Researcher: The target is translation initiation factor IF-3 from Candidatus Berkelbacteria, possibly just one domain.

Target sequence: MQSYIINERIRFPKLQLIDEGGAQCGVVDTYKAISLAKEKGLDLVVVNRNVYPPIAKFLDWGKYQYQIQKSKKKSFRAEIKEIQLKIKIEEHDFQTKAKRAEKFLQKYGKIKVGVMLRGRENIYPQKGEELLKKFCESLGATFELYPKRQGSHFTSIIKK

Starting minibinder, 70 residues: SIYAAILYRLTYLKDRIADRQMQLEIIIANAESEDDYFDAMDEYDRLERRSQRLQAEYNAVYPLYMAEQQ

Folding the sequences together gives this model.
């Protein structure tokens, strides 16, 4: 992903300025652009430095960073740890798997959780989805991949 | 000049790509499903390749524009 240069860290003397509404304001002195951003309560962000002059935009940098804040993209295509549950899982086994899942979430950011349906369980598949929801809630996690069925198997991915 | 017009169009197109990529960064960071995550990553990568092609055109035209300014 790109890194961005903002406000007083910008060392280019001139910029192609785009305002908060997306309107092109033309080429401006960087100091004037910084001053205009301050008047609007916004930040000046260089979004493309490979053209001359570089392109900069007014935007709320704090809001952008907040929306990015929980990014867990350390290992693209990394193997995801998987935890399997049984429909008739006993409470002690459930808590044991929950503790393991919590450690994996802290270490890897996300995990795969599955339920295999056996025999008559395939007739009433909602119990698989309900179990995955219960497990996710017990961890204080959210679904990155909502439970979906493929044959006799429910699969989900959860994150914190 | 014709070179100035070409550079202006290339700059416009690269800006539209950067704007969409910024939106996709937010979508990727907050994706709640595997499909949404990988769809956004795929679009991001396609846009990056297109941006690189536009940059190559920009780099080819920019010296001609600068020579015209002298």
């Amino acid at each position: 992903m790109q890194s961005y240069i903002i406000n007083e860290r910008i060392r280019f003397p001139k910029l192609q300025l785009i305002d908060e509404g997306g309107a092109q304001c033309g080429v401006v002195d960087t100091y004037k652009a910084i001053s205009l951003a301050k008047e609007k309560g916004l930040d000046l962000v260089v979004v493309n430095r490979n053209v001359y002059p570089p392109i900069a935009k007014f935007l709320d940098w704090g809001k952008y960073q907040y929306q990015i804040q929980k990014s867990k993209k350390k290992s693209f295509r990394a193997e995801i740890k998987e935890i399997q549950l049984k429909i008739k899982i006993e409470e002690h086994d459930f808590q044991t798997k929950a503790k393991r899942a919590e450690k994996f979430l802290q270490k890897y950011g996300k995990i795969k959780v599955g339920v295999m349906l056996r025999g008559r369980e395939n007739i009433y598949p909602q119990k698989g989805e309900e179990l995955l929801k219960k497990f996710c809630e017990s961890l204080g996690a959210t679904f990155e991949l909502y439970p979906k069925r493929q044959g006799s198997h429910f699969t989900s991915i959860i994150k914190k | 000049s014709i070179y100035a017009a070409i550079l202006y169009r290339l700059t416009y197109l690269k800006d539209r790509i950067a704007d969409r990529q910024m939106q996709l960064e937010i979508i990727i960071a907050n994706a709640e499903s595997e499909d949404d995550y990988f769809d956004a990553m795929d679009e991001y990568d396609r846009l990056e390749r297109r941006s690189q092609r536009l940059q190559a055109e920009y780099n080819a035209v920019y010296p001609l524009y600068m020579a015209e300014q002298q």

Where does it sit?

Modeller: Its two helices cover target strands bearing Ile18, Ile55 and Lys57, nearby loops, and a helix bearing Tyr64 and Ile68. Every structure and binding effect here is predicted, not measured.

Researcher: What about mutating binder tyrosine 8 to isoleucine, asparagine 30 to aspartate and glutamate 34 to tyrosine?

Modeller: Tyr8 rests on target Gln24, Asn30 hydrogen-bonds to target Gln67's backbone, and Glu34 grazes target Glu144. Predicted affinity decreases sharply. The variant has no reliable placement, and no single mutation can be blamed.

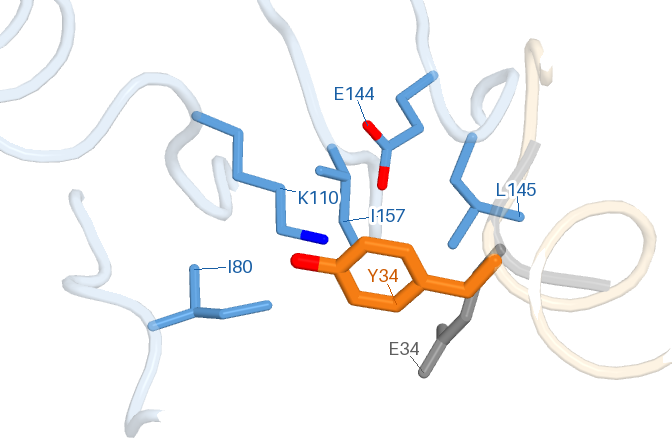
Glutamate 34 to tyrosine, overlaid on the earlier pose near target Glu144, with the old side chain gray, the new orange and target residues blue. These views use one predicted model apiece and draw its polar contacts as dashes; the discussion ignores those that don't recur across predictions.

Researcher: And asparagine 30 to histidine?

Modeller: Asn30 has that bond to target Gln67. Computed binding holds steady. Histidine keeps the bond and adds contact with target Lys70 and Ser71, to no evident benefit. The starting design remains the incumbent.

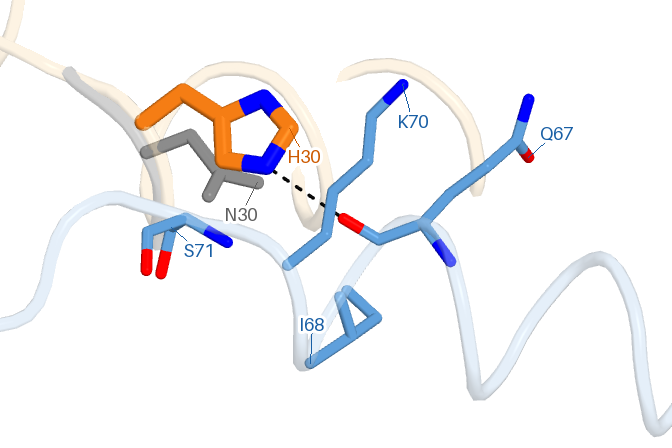
Asparagine 30 to histidine beside target Gln67, Lys70 and Ser71.

Researcher: Aspartate 15 to tyrosine?

Modeller: Asp15 touches target Ile18 and forms a salt bridge with target Lys57. Predicted affinity increases greatly, making this variant the incumbent. The binder shifts, and the ring lies against target Ile18, Ile55 and Lys57. Covering this largely hydrophobic patch probably outweighs the lost charge pair.

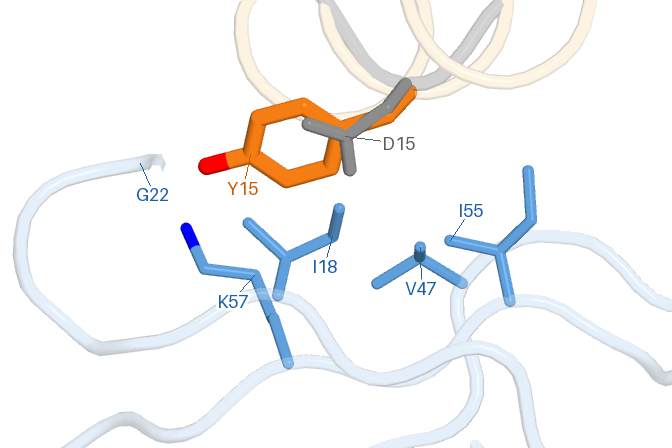
Aspartate 15 to tyrosine among target Ile18, Ile55 and Lys57.

Researcher: Tyrosine 58 to phenylalanine?

Modeller: Tyr58 contacts target Val51 and hydrogen-bonds to target Tyr52's backbone. The variant underperforms in silico. Phenylalanine retains the Val51 contact but lacks the hydroxyl, whose bond seems useful in this setting.

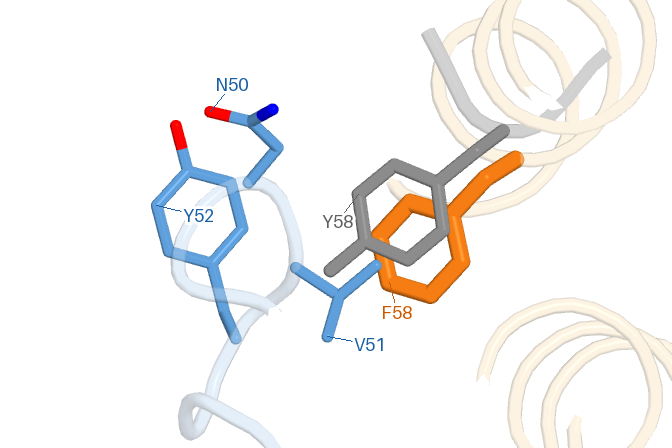
Tyrosine 58 to phenylalanine beside target Val51 and Tyr52.

Researcher: Isoleucine 26 to tyrosine?

Modeller: Ile26 nestles among target Tyr64, Gln67 and Ile68. Computed binding goes down steeply. Tyrosine touches only Gln67, and binder Asn30 loses its hydrogen bond, suggesting the ring is too bulky to settle against this helix.

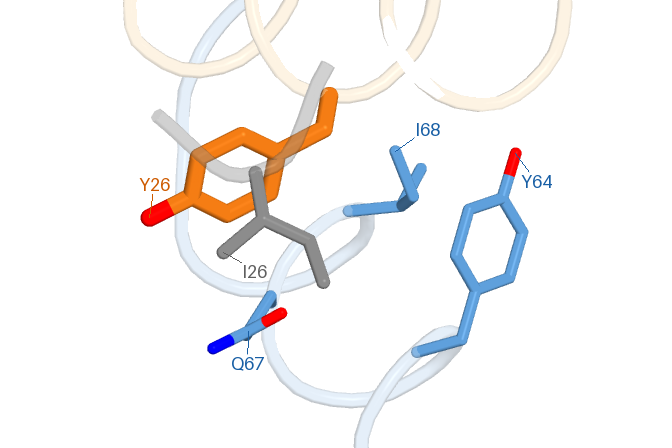
Isoleucine 26 to tyrosine beside target Tyr64, Gln67 and Ile68.

Researcher: Methionine 66 to glutamine?

Modeller: Met66 makes no lasting target contact. Predicted affinity is essentially unchanged. Glutamine makes none either, which probably explains the indifference.

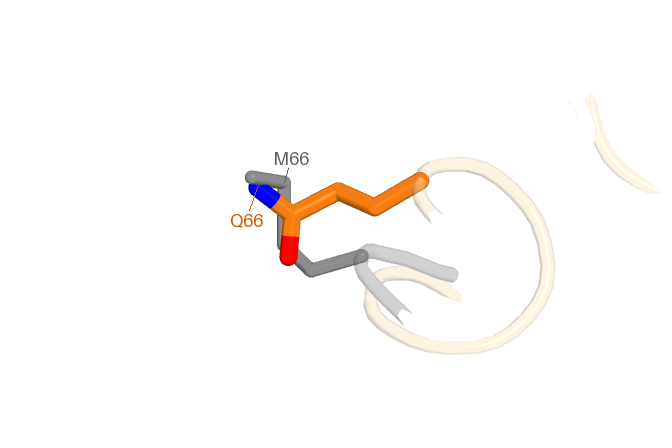
Methionine 66 to glutamine, with no target residue nearby.

Researcher: Phenylalanine 38 to tyrosine?

Modeller: Phe38 leans on target Arg100 and Phe104. The variant performs much like the incumbent in silico. Tyrosine keeps both partners, touches target Ile83 and bonds to target Glu82's backbone, so extra contacts need not bring a gain.

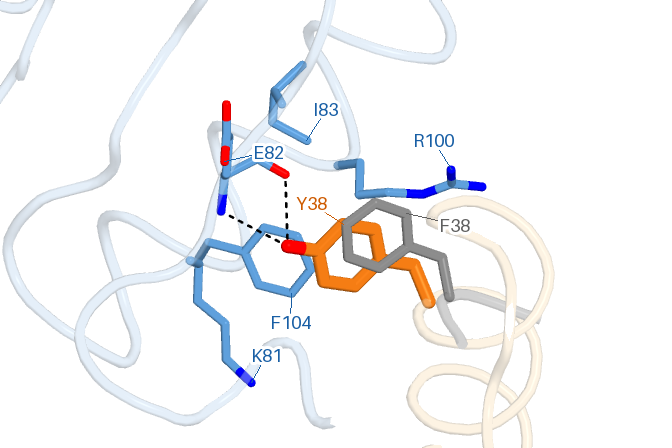
Phenylalanine 38 to tyrosine near target Glu82, Ile83, Arg100 and Phe104.

Researcher: Aspartate 39 to glutamate?

Modeller: Asp39 forms a salt bridge with target Arg100. Computed binding hardly moves. The longer glutamate loses that pairing, implying it contributes little.

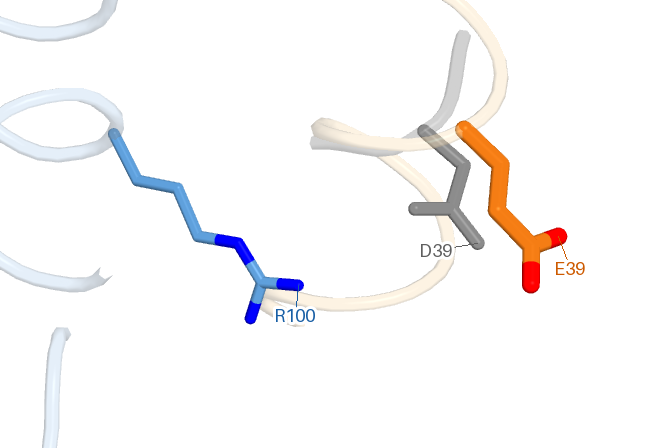
Aspartate 39 to glutamate near target Arg100.

Researcher: How about tyrosine 8 to glutamine, glutamate 25 to phenylalanine and phenylalanine 38 to leucine?

Modeller: Tyr8 hydrogen-bonds to target Gln24, Glu25 to target Tyr4 and Tyr64, and Phe38 touches target Arg100 and Phe104. The combination is predicted to bind worse. Gln8 disengages, Phe25 meets target Met1 and Tyr4 without hydrogen bonds, and Leu38 moves to target Tyr108. The lost bonds may matter, but the effects cannot be separated.

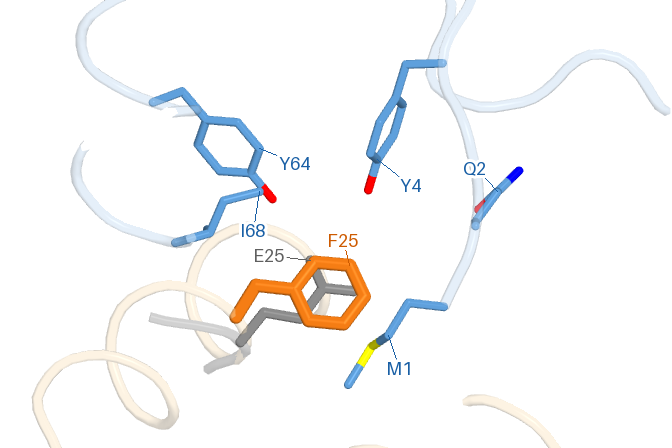
Glutamate 25 to phenylalanine near target Met1, Tyr4 and Tyr64.

Researcher: Aspartate 19 to tryptophan, isoleucine 28 to glutamate and tyrosine 37 to tryptophan?

Modeller: Asp19 pairs with target Lys57, Ile28 has no consistent partner here, and Tyr37 touches target Phe76. Predicted affinity decreases greatly. In a shifted pose, Trp19 merely rests on Lys57, Glu28 engages target Lys107 and Tyr108, and Trp37 meets target Phe104 and Tyr108. Losing the Lys57 salt bridge is one possible cause among several.

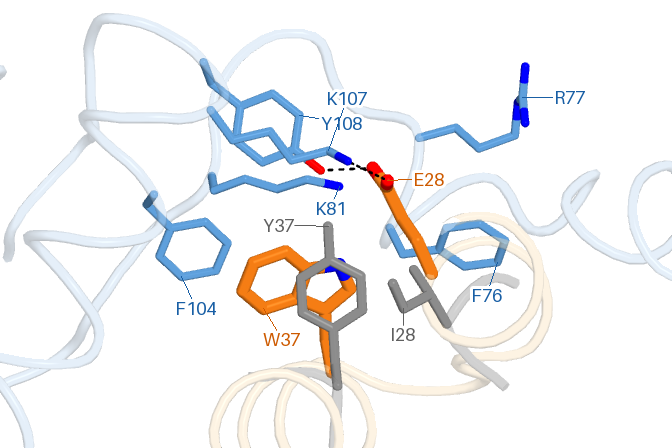
Tyrosine 37 to tryptophan and isoleucine 28 to glutamate near target Phe76, Phe104, Lys107 and Tyr108.

Researcher: Threonine 11 to isoleucine?

Modeller: Thr11 touches target Ile55. Computed binding goes up, and Ile11 joins Tyr15 in the incumbent. Isoleucine reaches target Gln16, Gln24 and Val51 as well, plausibly filling the space between strands and loops more fully.

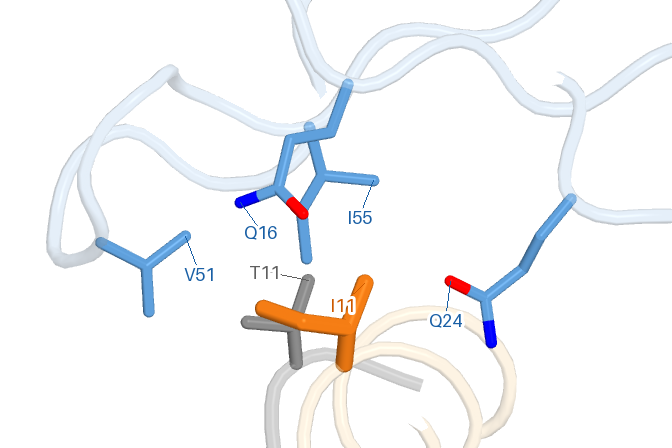
Threonine 11 to isoleucine among target Gln16, Gln24, Val51 and Ile55.

Researcher: Tyrosine 58 to phenylalanine on this background?

Modeller: Tyr58 still touches target Val51 and bonds to target Tyr52's backbone. Predicted affinity decreases again. Phenylalanine keeps only the Val51 contact, pointing once more to the missing hydroxyl.

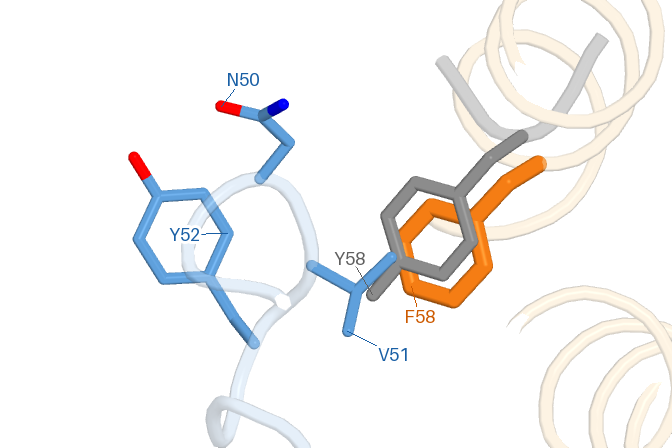
Tyrosine 58 to phenylalanine near target Asn50, Val51 and Tyr52.

Researcher: Isoleucine 11 to leucine?

Modeller: Ile11 contacts target Gln16, Gln24, Val51 and Ile55. This variant is predicted to bind far worse. Leucine keeps just Val51 and Ile55, and binder Tyr8 loses its backbone bond to Gln24. Shape likely matters: isoleucine and threonine both branch next to the backbone, whereas leucine branches farther out.

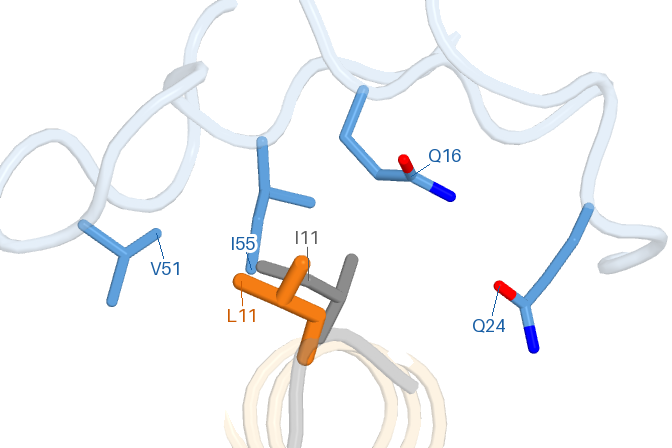
Isoleucine 11 to leucine among target Gln16, Gln24, Val51 and Ile55.

Researcher: Isoleucine 11 to threonine, lysine 14 to leucine and tyrosine 58 to phenylalanine?

Modeller: Ile11 has those same partners, Lys14 and Tyr58 touch target Val51, and Tyr58 bonds to target Tyr52. The variant outperforms the incumbent in silico and replaces it. Thr11 now hydrogen-bonds to target Gln16, Leu14 covers target Ile55, and Phe58 meets Gln16 and Val51. Binder Asn59 and Tyr62 gain contacts with target Asn50 and Pro53, respectively. Threonine and phenylalanine are each disfavored in the single comparisons, so repacking along this loop may change what suits those positions. Leu14 never appears alone, so its share is unknown.

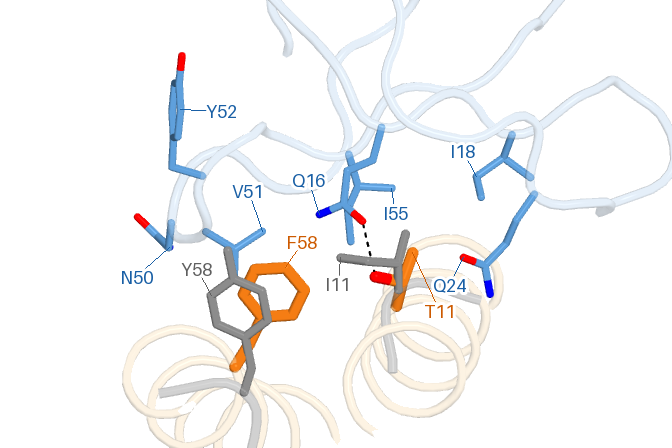
Isoleucine 11 to threonine and tyrosine 58 to phenylalanine near target Gln16, Val51 and Ile55.

Researcher: Asparagine 30 to histidine in this setting?

Modeller: Asn30 now hydrogen-bonds to target Ser71. Computed binding stays about level, so asparagine remains. Histidine instead bonds to target Gln67's backbone and touches target Lys70, apparently an even trade.

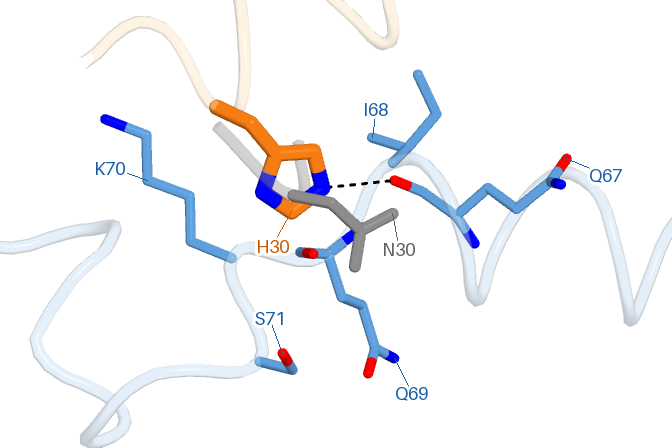
Asparagine 30 to histidine near target Gln67, Lys70 and Ser71.

Researcher: Leucine 24 to valine?

Modeller: Leu24 has no regular target partner. Predicted affinity barely changes. Valine has none either, so the position probably lies outside the interface.

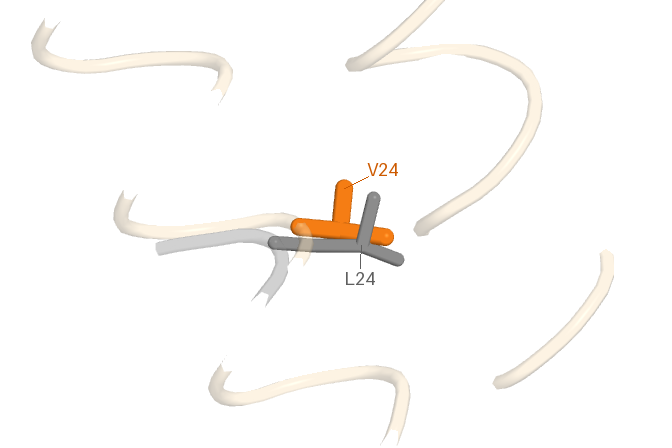
Leucine 24 to valine, with no target residue nearby.

Researcher: Which design is best overall?

Modeller: The incumbent, carrying lysine 14 to leucine, aspartate 15 to tyrosine and tyrosine 58 to phenylalanine. It is predicted to bind far better than the start, with a confidently modelled interface.

Final sequence: SIYAAILYRLTYLLYRIADRQMQLEIIIANAESEDDYFDAMDEYDRLERRSQRLQAEFNAVYPLYMAEQQ

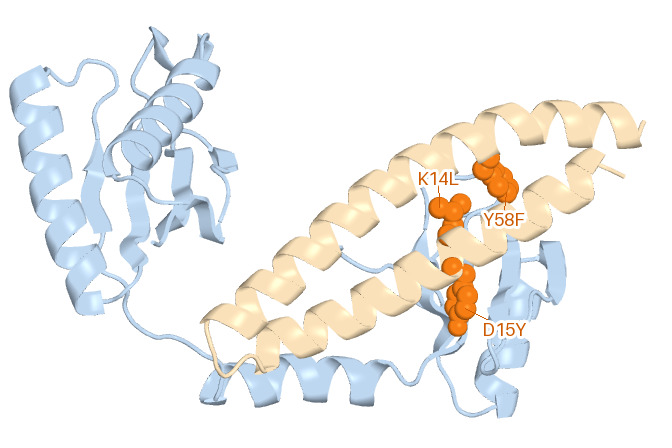
The final complex, with the target pale blue, the binder pale orange and side chains differing from the start as orange spheres.

Researcher: What does this target want from a binder?

Modeller: The predictions favor hydrophobic cover around target Ile18 and Ile55, most clearly from an aromatic ring at binder position 15. Position 11 suits isoleucine or threonine, depending on its neighbors, and position 26 suits a compact aliphatic side chain against the target helix. Position 58 prefers tyrosine as a single choice, though phenylalanine works alongside Thr11 and Leu14.

They also lean toward keeping binder Asp19 opposite target Lys57, and binder Glu25 bonded to target Tyr4 and Tyr64, although that evidence comes from combined mutations. They disfavor leucine at 11 and a bulky ring at 26, and show little to gain from the single substitutions at 24, 30, 38, 39 and 66.